Reading the interface between a minibinder and a DUF411 protein

The surface this binder covers, on a DUF411 domain-containing protein from Pseudomonadota, is made mostly of loops, with helical residues along one side. It mixes charged side chains with methionine, prolines and exposed backbone. The 83-residue minibinder meets it with four strands and neighbouring loops. Nothing here is measured in a laboratory: the structures are computed, and every outcome reflects how a predictive model rates the interface.

Target sequence: MKTKKLALYTGIAAIVIGAGATTLALQADESAQPSATLTESEEAGQTITIYKSPNCGCCQSWAEHLATNGFDTRIVETDNLNEIKQQHGVPRDMASCHTALVDDLVIEGHVPANDILAYLEDPQFNTAGLSVPGMPHGTPGMETGRKDDYQVIAFNANGQQQVFREHKDY

Starting binder: MVFKFEFKIGDVEFVGFYYPQSKSLYIGFWDDNDFYEVYIAFDPDVFNEKDYIELDSDDPKEFFDKHKDKIKKFFKKFVEEYR

Folding the sequences together gives this model.
Amino acid sequence: MKTKKLALYTGIAAIVIGAGATTLALQADESAQPSATLTESEEAGQTITIYKSPNCGCCQSWAEHLATNGFDTRIVETDNLNEIKQQHGVPRDMASCHTALVDDLVIEGHVPANDILAYLEDPQFNTAGLSVPGMPHGTPGMETGRKDDYQVIAFNANGQQQVFREHKDY
Amino acid sequence: MVFKFEFKIGDVEFVGFYYPQSKSLYIGFWDDNDFYEVYIAFDPDVFNEKDYIELDSDDPKEFFDKHKDKIKKFFKKFVEEYR
């Protein structure tokens, strides 16, 4: 029988309140990250506001993925992420390590930029948000060398959920 | 295919995601003030470099049912420190 192994990445950071975040907060206070790294379409680009805990490195990597794909990213570090998720109706089983907003559209977790853009070009009625629940390996910001099949789920204010996009064998 | 599960320790509710392909476990919990997450990745190639627990299970639900007391005992410390 193989030995059970537990790798604690984000939980240790979450338990150590503000340690890594303090370092990041000193550099970027709750103001948006310098989204100027790749904001070449500011006039036509989509602004996305990303709420994350101070210690979330994969959240930061996801923000960089969005900036590379034309979003004007604005990062807001907060200790009140649960309140943000509740205010915007994120279902419990859709939750991930960060919550972002494009206007009133919720983007929960490591949703690929191209899927956000595809939704914005052909919006579905009743959609309150898109989610990649949890933290599948291989999503943008989670390029760990392993890949999980995952889905981008659309959810609405009535609690209905449907698959918006599937990512398999990518 | 992800396996989703929920459990409670006291009044704290947990949501978990088990990924059989990567052998990883993501657990988040909701409390009155914040949403906290613990990401647990099992990777034999990083065994000596990181703290991780290898989930070697053919059935994610069976794995959780078999080991829930250990998982809950581990997270009880988190609940006590953040409540």

Each variant makes its swaps in the best design so far, initially the starting binder, and is compared with it. Swaps are carried forward only when predicted binding is improved.

What does Y26K+Y39S do on the binder's third and fourth strands? Predicted binding is reduced, and no reliable pose emerges. Both tyrosines originally rest against the target's Met135, with Tyr26 also covering Gly134 and Tyr39 hydrogen bonding to His137. A charged lysine and a short serine probably cover this patch poorly, though their separate effects are unknown.

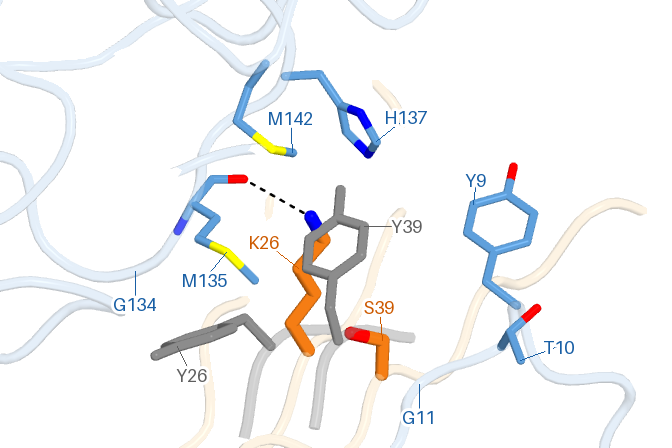
Y26K+Y39S near the target's Gly134, Met135 and His137, with old side chains gray, new ones orange and target residues blue. These views use one predicted model apiece and draw its polar contacts as dashes; the text goes by what most predictions agree on, which may be fewer bonds.

How does Q21K+Y26L fare? It too reduces predicted binding, leaving the binder's placement uncertain. Gln21, in a binder loop, lies against the target's Asp148 and Asp149 and hydrogen bonds to the latter. Lysine might seem suited to those acids, but any benefit is hidden here. Both variants so far remove the binder's Tyr26, hinting that its flat ring matters.

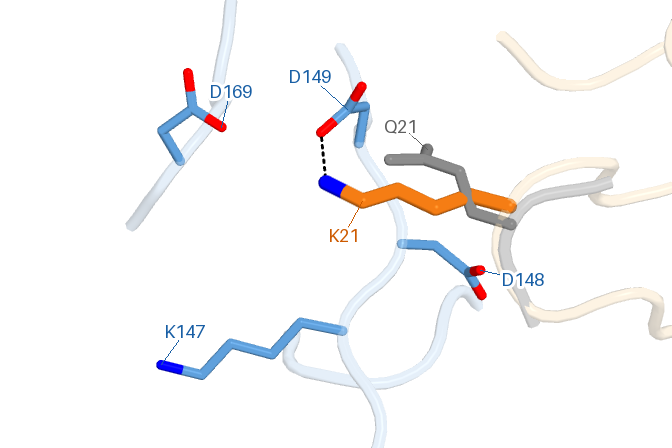
Q21K beside the target's Lys147, Asp148 and Asp149.

What follows from E37P+Y82N? Predicted binding is about unchanged. The binder's Glu37, on the fourth strand, touches the target's Cys97; proline gives up that contact, and the pose shifts. Position 82, in the binder's helix, has no lasting target contact either way. The glutamate appears dispensable at this stage.

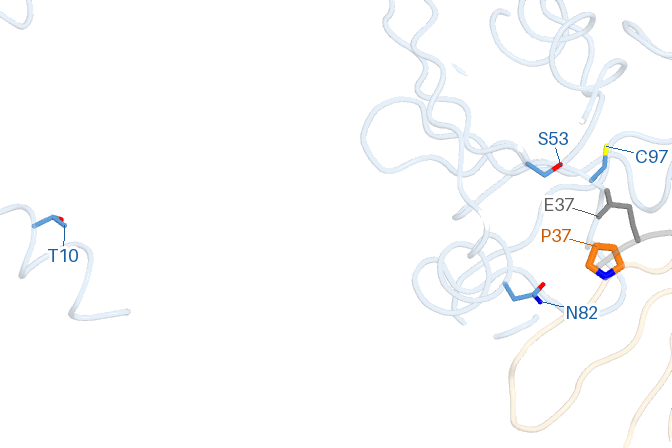
E37P with the target's Asn82 and Cys97.

What about the loop swaps S22I+K50S? Predicted binding is reduced, with no dependable pose. The binder's Ser22 nestles against the target's His137 and Arg146, hydrogen bonding through its backbone to Arg146 and Asp148 and also bonding to the Asp148 side chain. Bulky, nonpolar isoleucine plausibly disrupts this polar niche. The binder's Lys50 makes no regular contact, so it is the less likely cause.

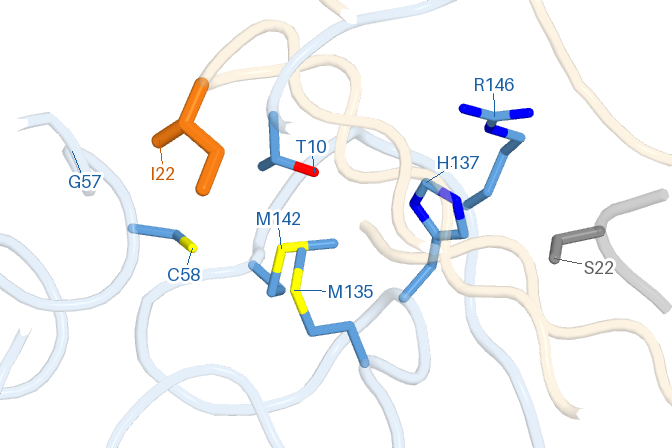
S22I laid onto the earlier pose, near the target's Met135, His137 and Arg146.

Where does I9D+E37D lead? Predicted binding is improved, and both swaps enter the best design so far. Position 9, on the binder's first strand, stays off the target, while the shorter Asp37 only grazes the target's Cys97. The pose shifts, and the binder's Trp30 gains a hydrogen bond to the target's Asn82 and contact with Ala95. Better seating may explain the gain, but neither swap is tested alone.

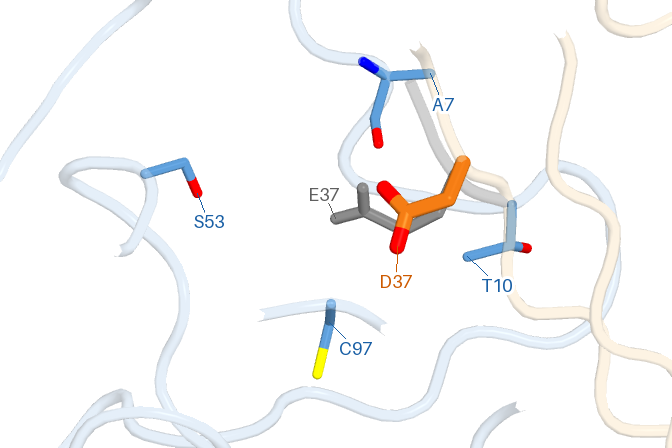
E37D near the target's Cys97.

What happens with F17K+Y19F, on the second strand? Predicted binding is greatly reduced, and the model cannot place the binder with confidence. The binder's Phe17 normally covers the target's Pro133 and Gly134. Its neighbour Tyr19 lies against the target's Met135, Pro136 and Asp148 and hydrogen bonds to the backbone of Pro133 and Met135. Putting a charge on the uncharged patch, removing the hydroxyl, or both could be responsible.

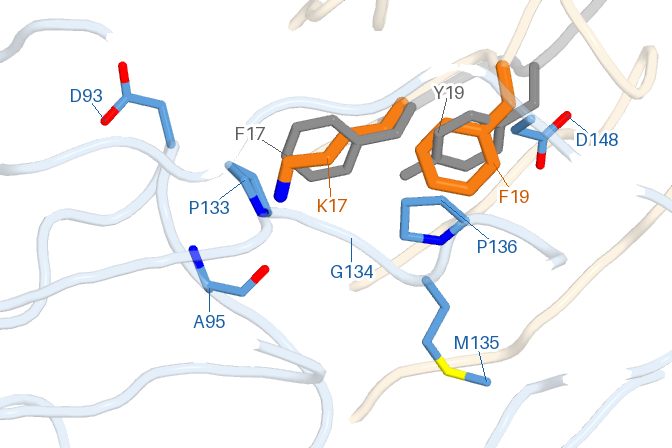
F17K+Y19F laid onto the earlier pose, by the target's Pro133, Gly134, Met135 and Pro136.

How does F3I+A41D compare? It improves predicted binding and becomes the best design so far. On the fourth strand, the binder's Ala41 hardly reaches the target's Arg146, whereas aspartate forms a salt bridge with it. That charge pairing is an appealing explanation. However, the pose also shifts, and the first-strand swap at position 3 could contribute without touching the target.

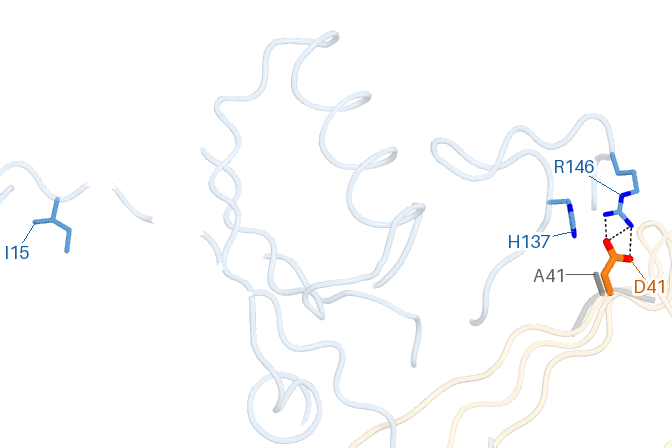
A41D beside the target's His137 and Arg146.

What is the effect of K4L+N33D? Predicted binding is sharply reduced. On the first strand, leucine still touches the target's Asp93 but cannot keep the salt bridge made by Lys4. In a binder loop, Asp33 makes a backbone hydrogen bond to the target's Asn82, which Asn33 only brushed. The pose moves, and the binder's Gln21 loses its grip on the target's Asp149, so the cost may be spread across the interface.

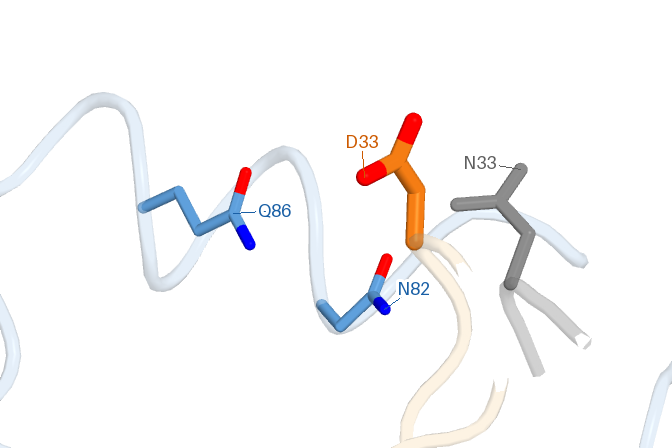
N33D near the target's Asn82 and Gln86, with the old binder laid onto the new pose.

What comes of E6L+Y19V? Again predicted binding is greatly reduced. Leucine removes the binder's first-strand Glu6 from beside the like-charged target Asp93 and rests on Arg92 and Asp93, which looks helpful. But Val19 reaches only the target's Asp148, giving up the tyrosine's backbone hydrogen bonds and its cover of Met135 and Pro136. The pose shifts, and new contacts elsewhere apparently cannot compensate.

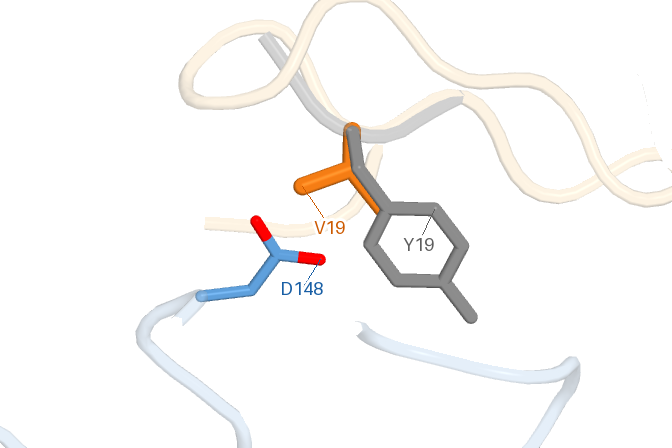
Y19V by the target's Asp148, with the old binder laid onto the new pose.

What do the loop swaps V46L+D59Q bring? Predicted binding is improved, so both join the best design so far. Neither position consistently touches the target before or after. The binder's Glu13 gains packing against the target's Arg92, but the contacts do not really explain the result.

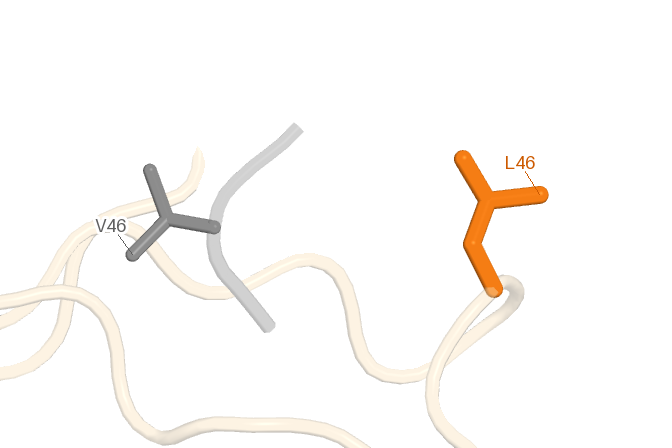
V46L with the old binder laid onto the new pose and no target residue close enough to be drawn.

How does V2S+K4L turn out? Predicted binding is essentially unchanged. Leucine again trades the salt bridge to the target's Asp93 for simple packing, while the binder's position 2 stays clear. As the pose shifts, the binder's Met1 meets the target's Tyr150, Gln151 and Glu166. Those contacts may offset a loss, or the earlier drop may owe more to N33D; either way, this salt bridge is not indispensable.

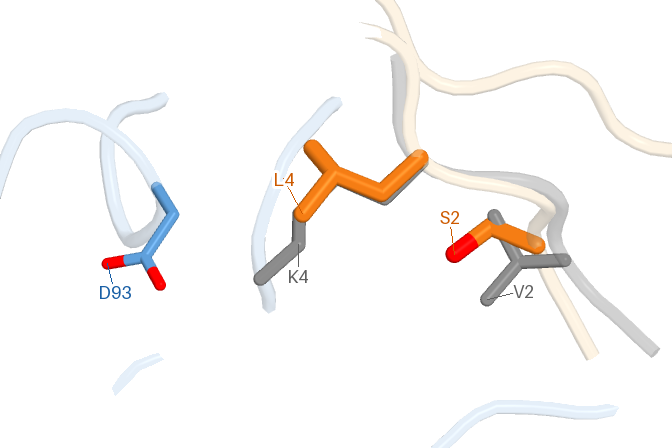
V2S+K4L with the target's Asp93.

What does Y19M+Y39Q do? It leaves predicted binding about unchanged. The binder's Met19 lacks the tyrosine's hydrogen bonds but still reaches the target's Pro136 and Asp148. Gln39 gives up bonds to the target's His137 and Arg146, yet lies against Met135 and bonds to its backbone. The binder's Ser24 picks up a bond to the target's His137. Long, flexible side chains can apparently share out the tyrosines' work, at least in this combination.

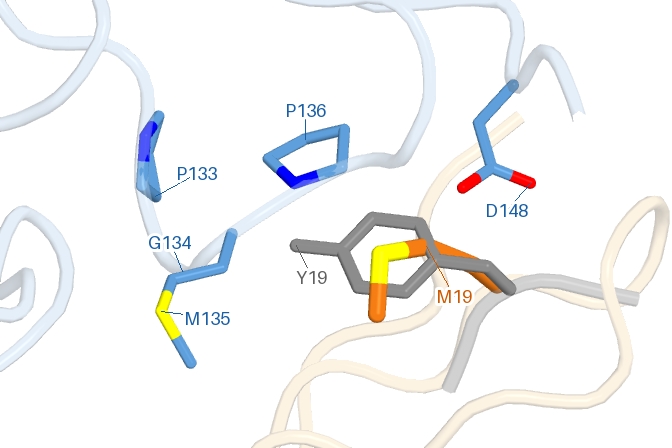
Y19M beside the target's Pro133, Met135, Pro136 and Asp148.

And E13D+D37P? Predicted binding is reduced. On the second strand, Asp13 keeps the salt bridge to the target's Arg92 but loses the glutamate's packing. Pro37 leaves the target's Cys97, and hydrogen bonds vanish between the binder's Tyr26 and the Cys97 backbone and between its Trp30 and the target's Asn82. Proline was tolerated earlier, so it may matter only in this newer pose, or the shorter acid may bear the cost.

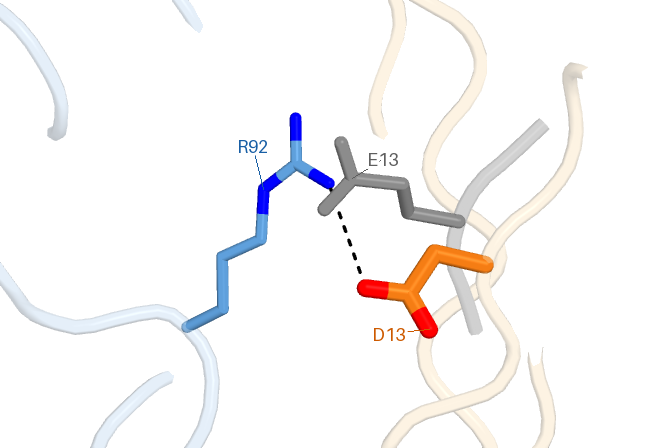
E13D beside the target's Arg92.

What results from F17Y+Y19D? A large reduction in predicted binding follows, without a trustworthy pose. Tyr17 brings a hydroxyl toward the target's Pro133 and Gly134. Asp19 replaces a ring with a short acid near the target's Asp148, inviting repulsion and probably uncovering Pro136. The aspartate seems the likelier culprit, though the pair cannot be separated.

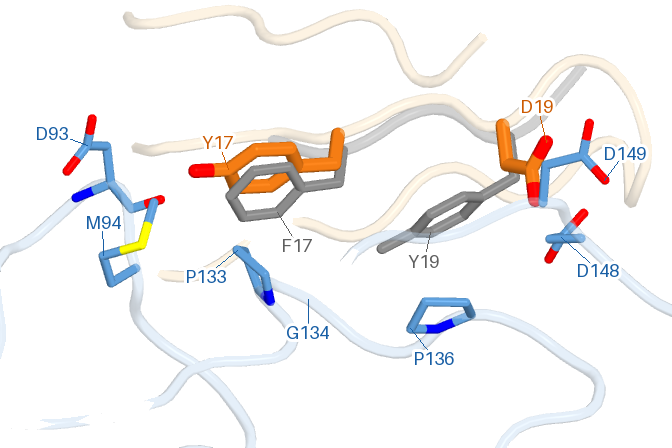
F17Y+Y19D laid onto the earlier pose, near the target's Pro133, Gly134, Pro136 and Asp148.

How about F35M+Y39W, both on the fourth strand? This variant reduces predicted binding. The binder's Met35 still touches the target's Asn82 and Lys85 but misses Ala95, which phenylalanine reaches. Trp39 lies against the target's Met135, His137 and Arg146, keeping the hydrogen bond to His137 but not to Arg146. The binder's Tyr26 also loses its bond to the target's Cys97 backbone, suggesting a poorer overall fit despite the larger ring.

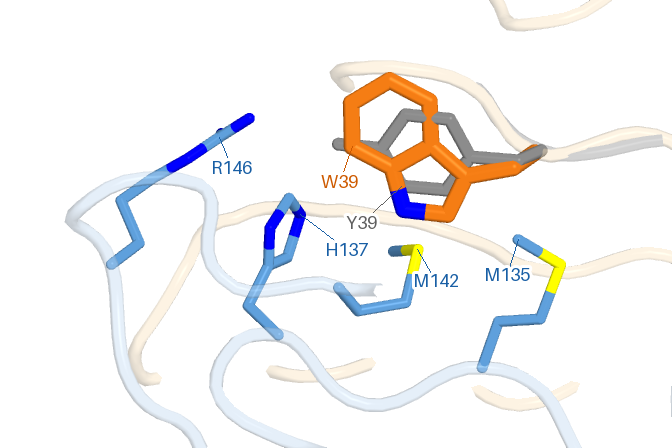
Y39W among the target's Met135, His137, Met142 and Arg146.

What happens with S22E+D37A? Predicted binding is greatly reduced, and no convincing pose is found. Glutamate puts a longer, negative side chain where the binder's Ser22 bonds to the target's Asp148, so crowding and repulsion are both plausible. Alanine also removes the acid that touches the target's Cys97. Together with the isoleucine result, this suggests that binder position 22 prefers a small polar residue.

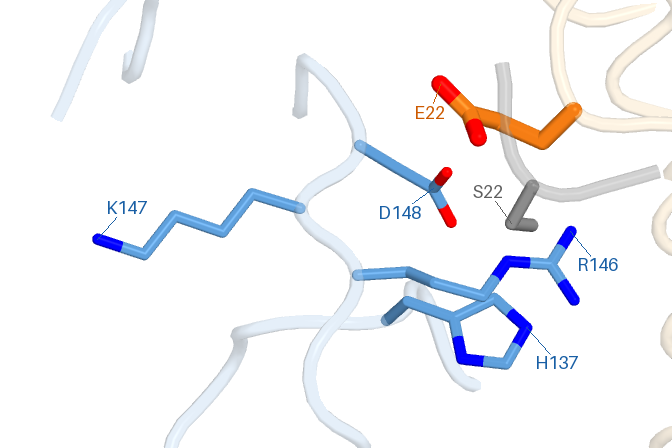
S22E near the target's His137, Arg146 and Asp148.

Where does E6Q+D41Q leave the design? Predicted binding is roughly unchanged. The binder's Gln6 removes the like-charge pairing with the target's Asp93, while Gln41 surrenders the salt bridge to the target's Arg146 and only skims it. Relief and loss may cancel, or both may be small. The binder's Tyr26 also gains a bond to the target's Ser96 backbone.

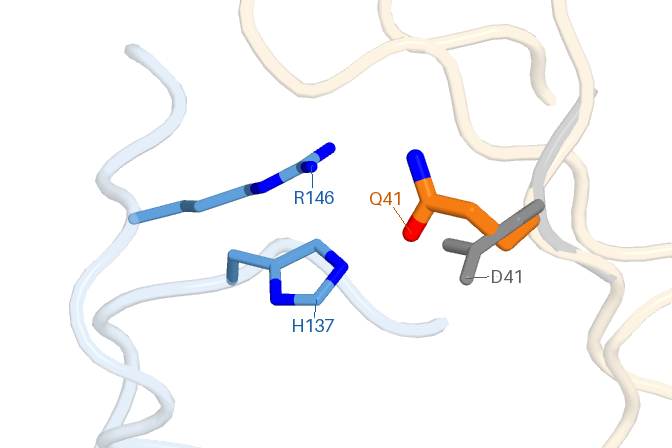
D41Q beside the target's His137 and Arg146.

What does F17L+Y39S do? Predicted binding is greatly reduced, and the binder adopts a different pose. Its Leu17 lands on the target's Cys58 and Met142 instead of Pro133 and Gly134. Ser39 abandons the target's Met135, His137 and Arg146 and just brushes Asn55. Shrinking both aromatic side chains probably removes too much of the surface that positions the binder.

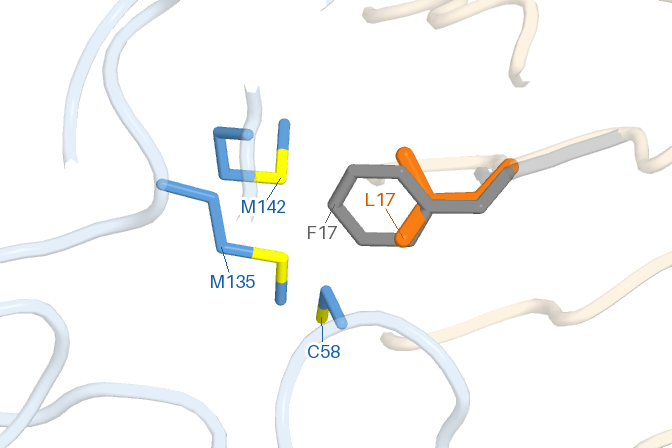
F17L near the target's Cys58, Met135 and Met142, with the old binder laid onto the new pose.

The best design overall carries F3I+I9D+E37D+A41D+V46L+D59Q. Its predicted binding is greatly improved over the start, and its interface is modelled with confidence.

Final binder: MVIKFEFKDGDVEFVGFYYPQSKSLYIGFWDDNDFYDVYIDFDPDLFNEKDYIELDSDQPKEFFDKHKDKIKKFFKKFVEEYR

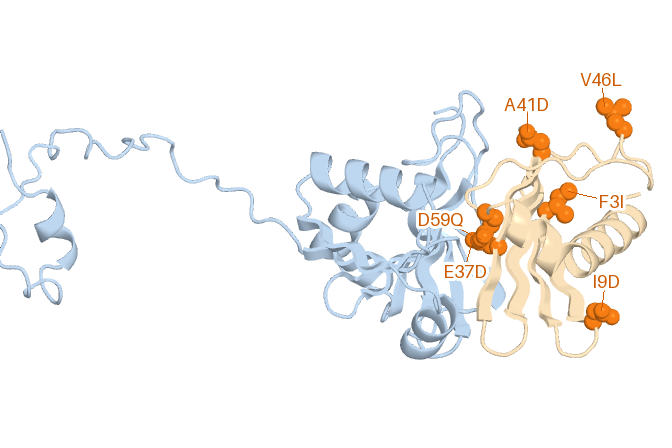
The final complex, with the target pale blue, the binder pale orange and side chains that differ from the start as orange spheres.

What does this target want from a binder? The predictions favor broad side chains over the target loop from Pro133 to His137, supplied by the binder's Phe17, Tyr19, Tyr26 and Tyr39. Methionine at 19 with glutamine at 39 is tolerated, but variants with short or charged replacements at these four positions fare poorly. Beside them, the predictions favor a small polar Ser22 against the target's Arg146 and Asp148, with Gln21 reaching Asp149.

Toward the target's helical side, the favored design lays Trp30 and Phe35 against the target's Asn82 and Ala95, with a short Asp37 at the target's Cys97. It pairs the binder's Glu13, Lys4 and Asp41 with the target's Arg92, Asp93 and Arg146 respectively, although the last two bridges can be traded away without a predicted loss. Since every swap comes with a partner, these preferences are inferences. The predictions argue most consistently against stripping the aromatic cover, enlarging position 22, or placing an acid at binder position 19 or 22, beside the target's Asp148.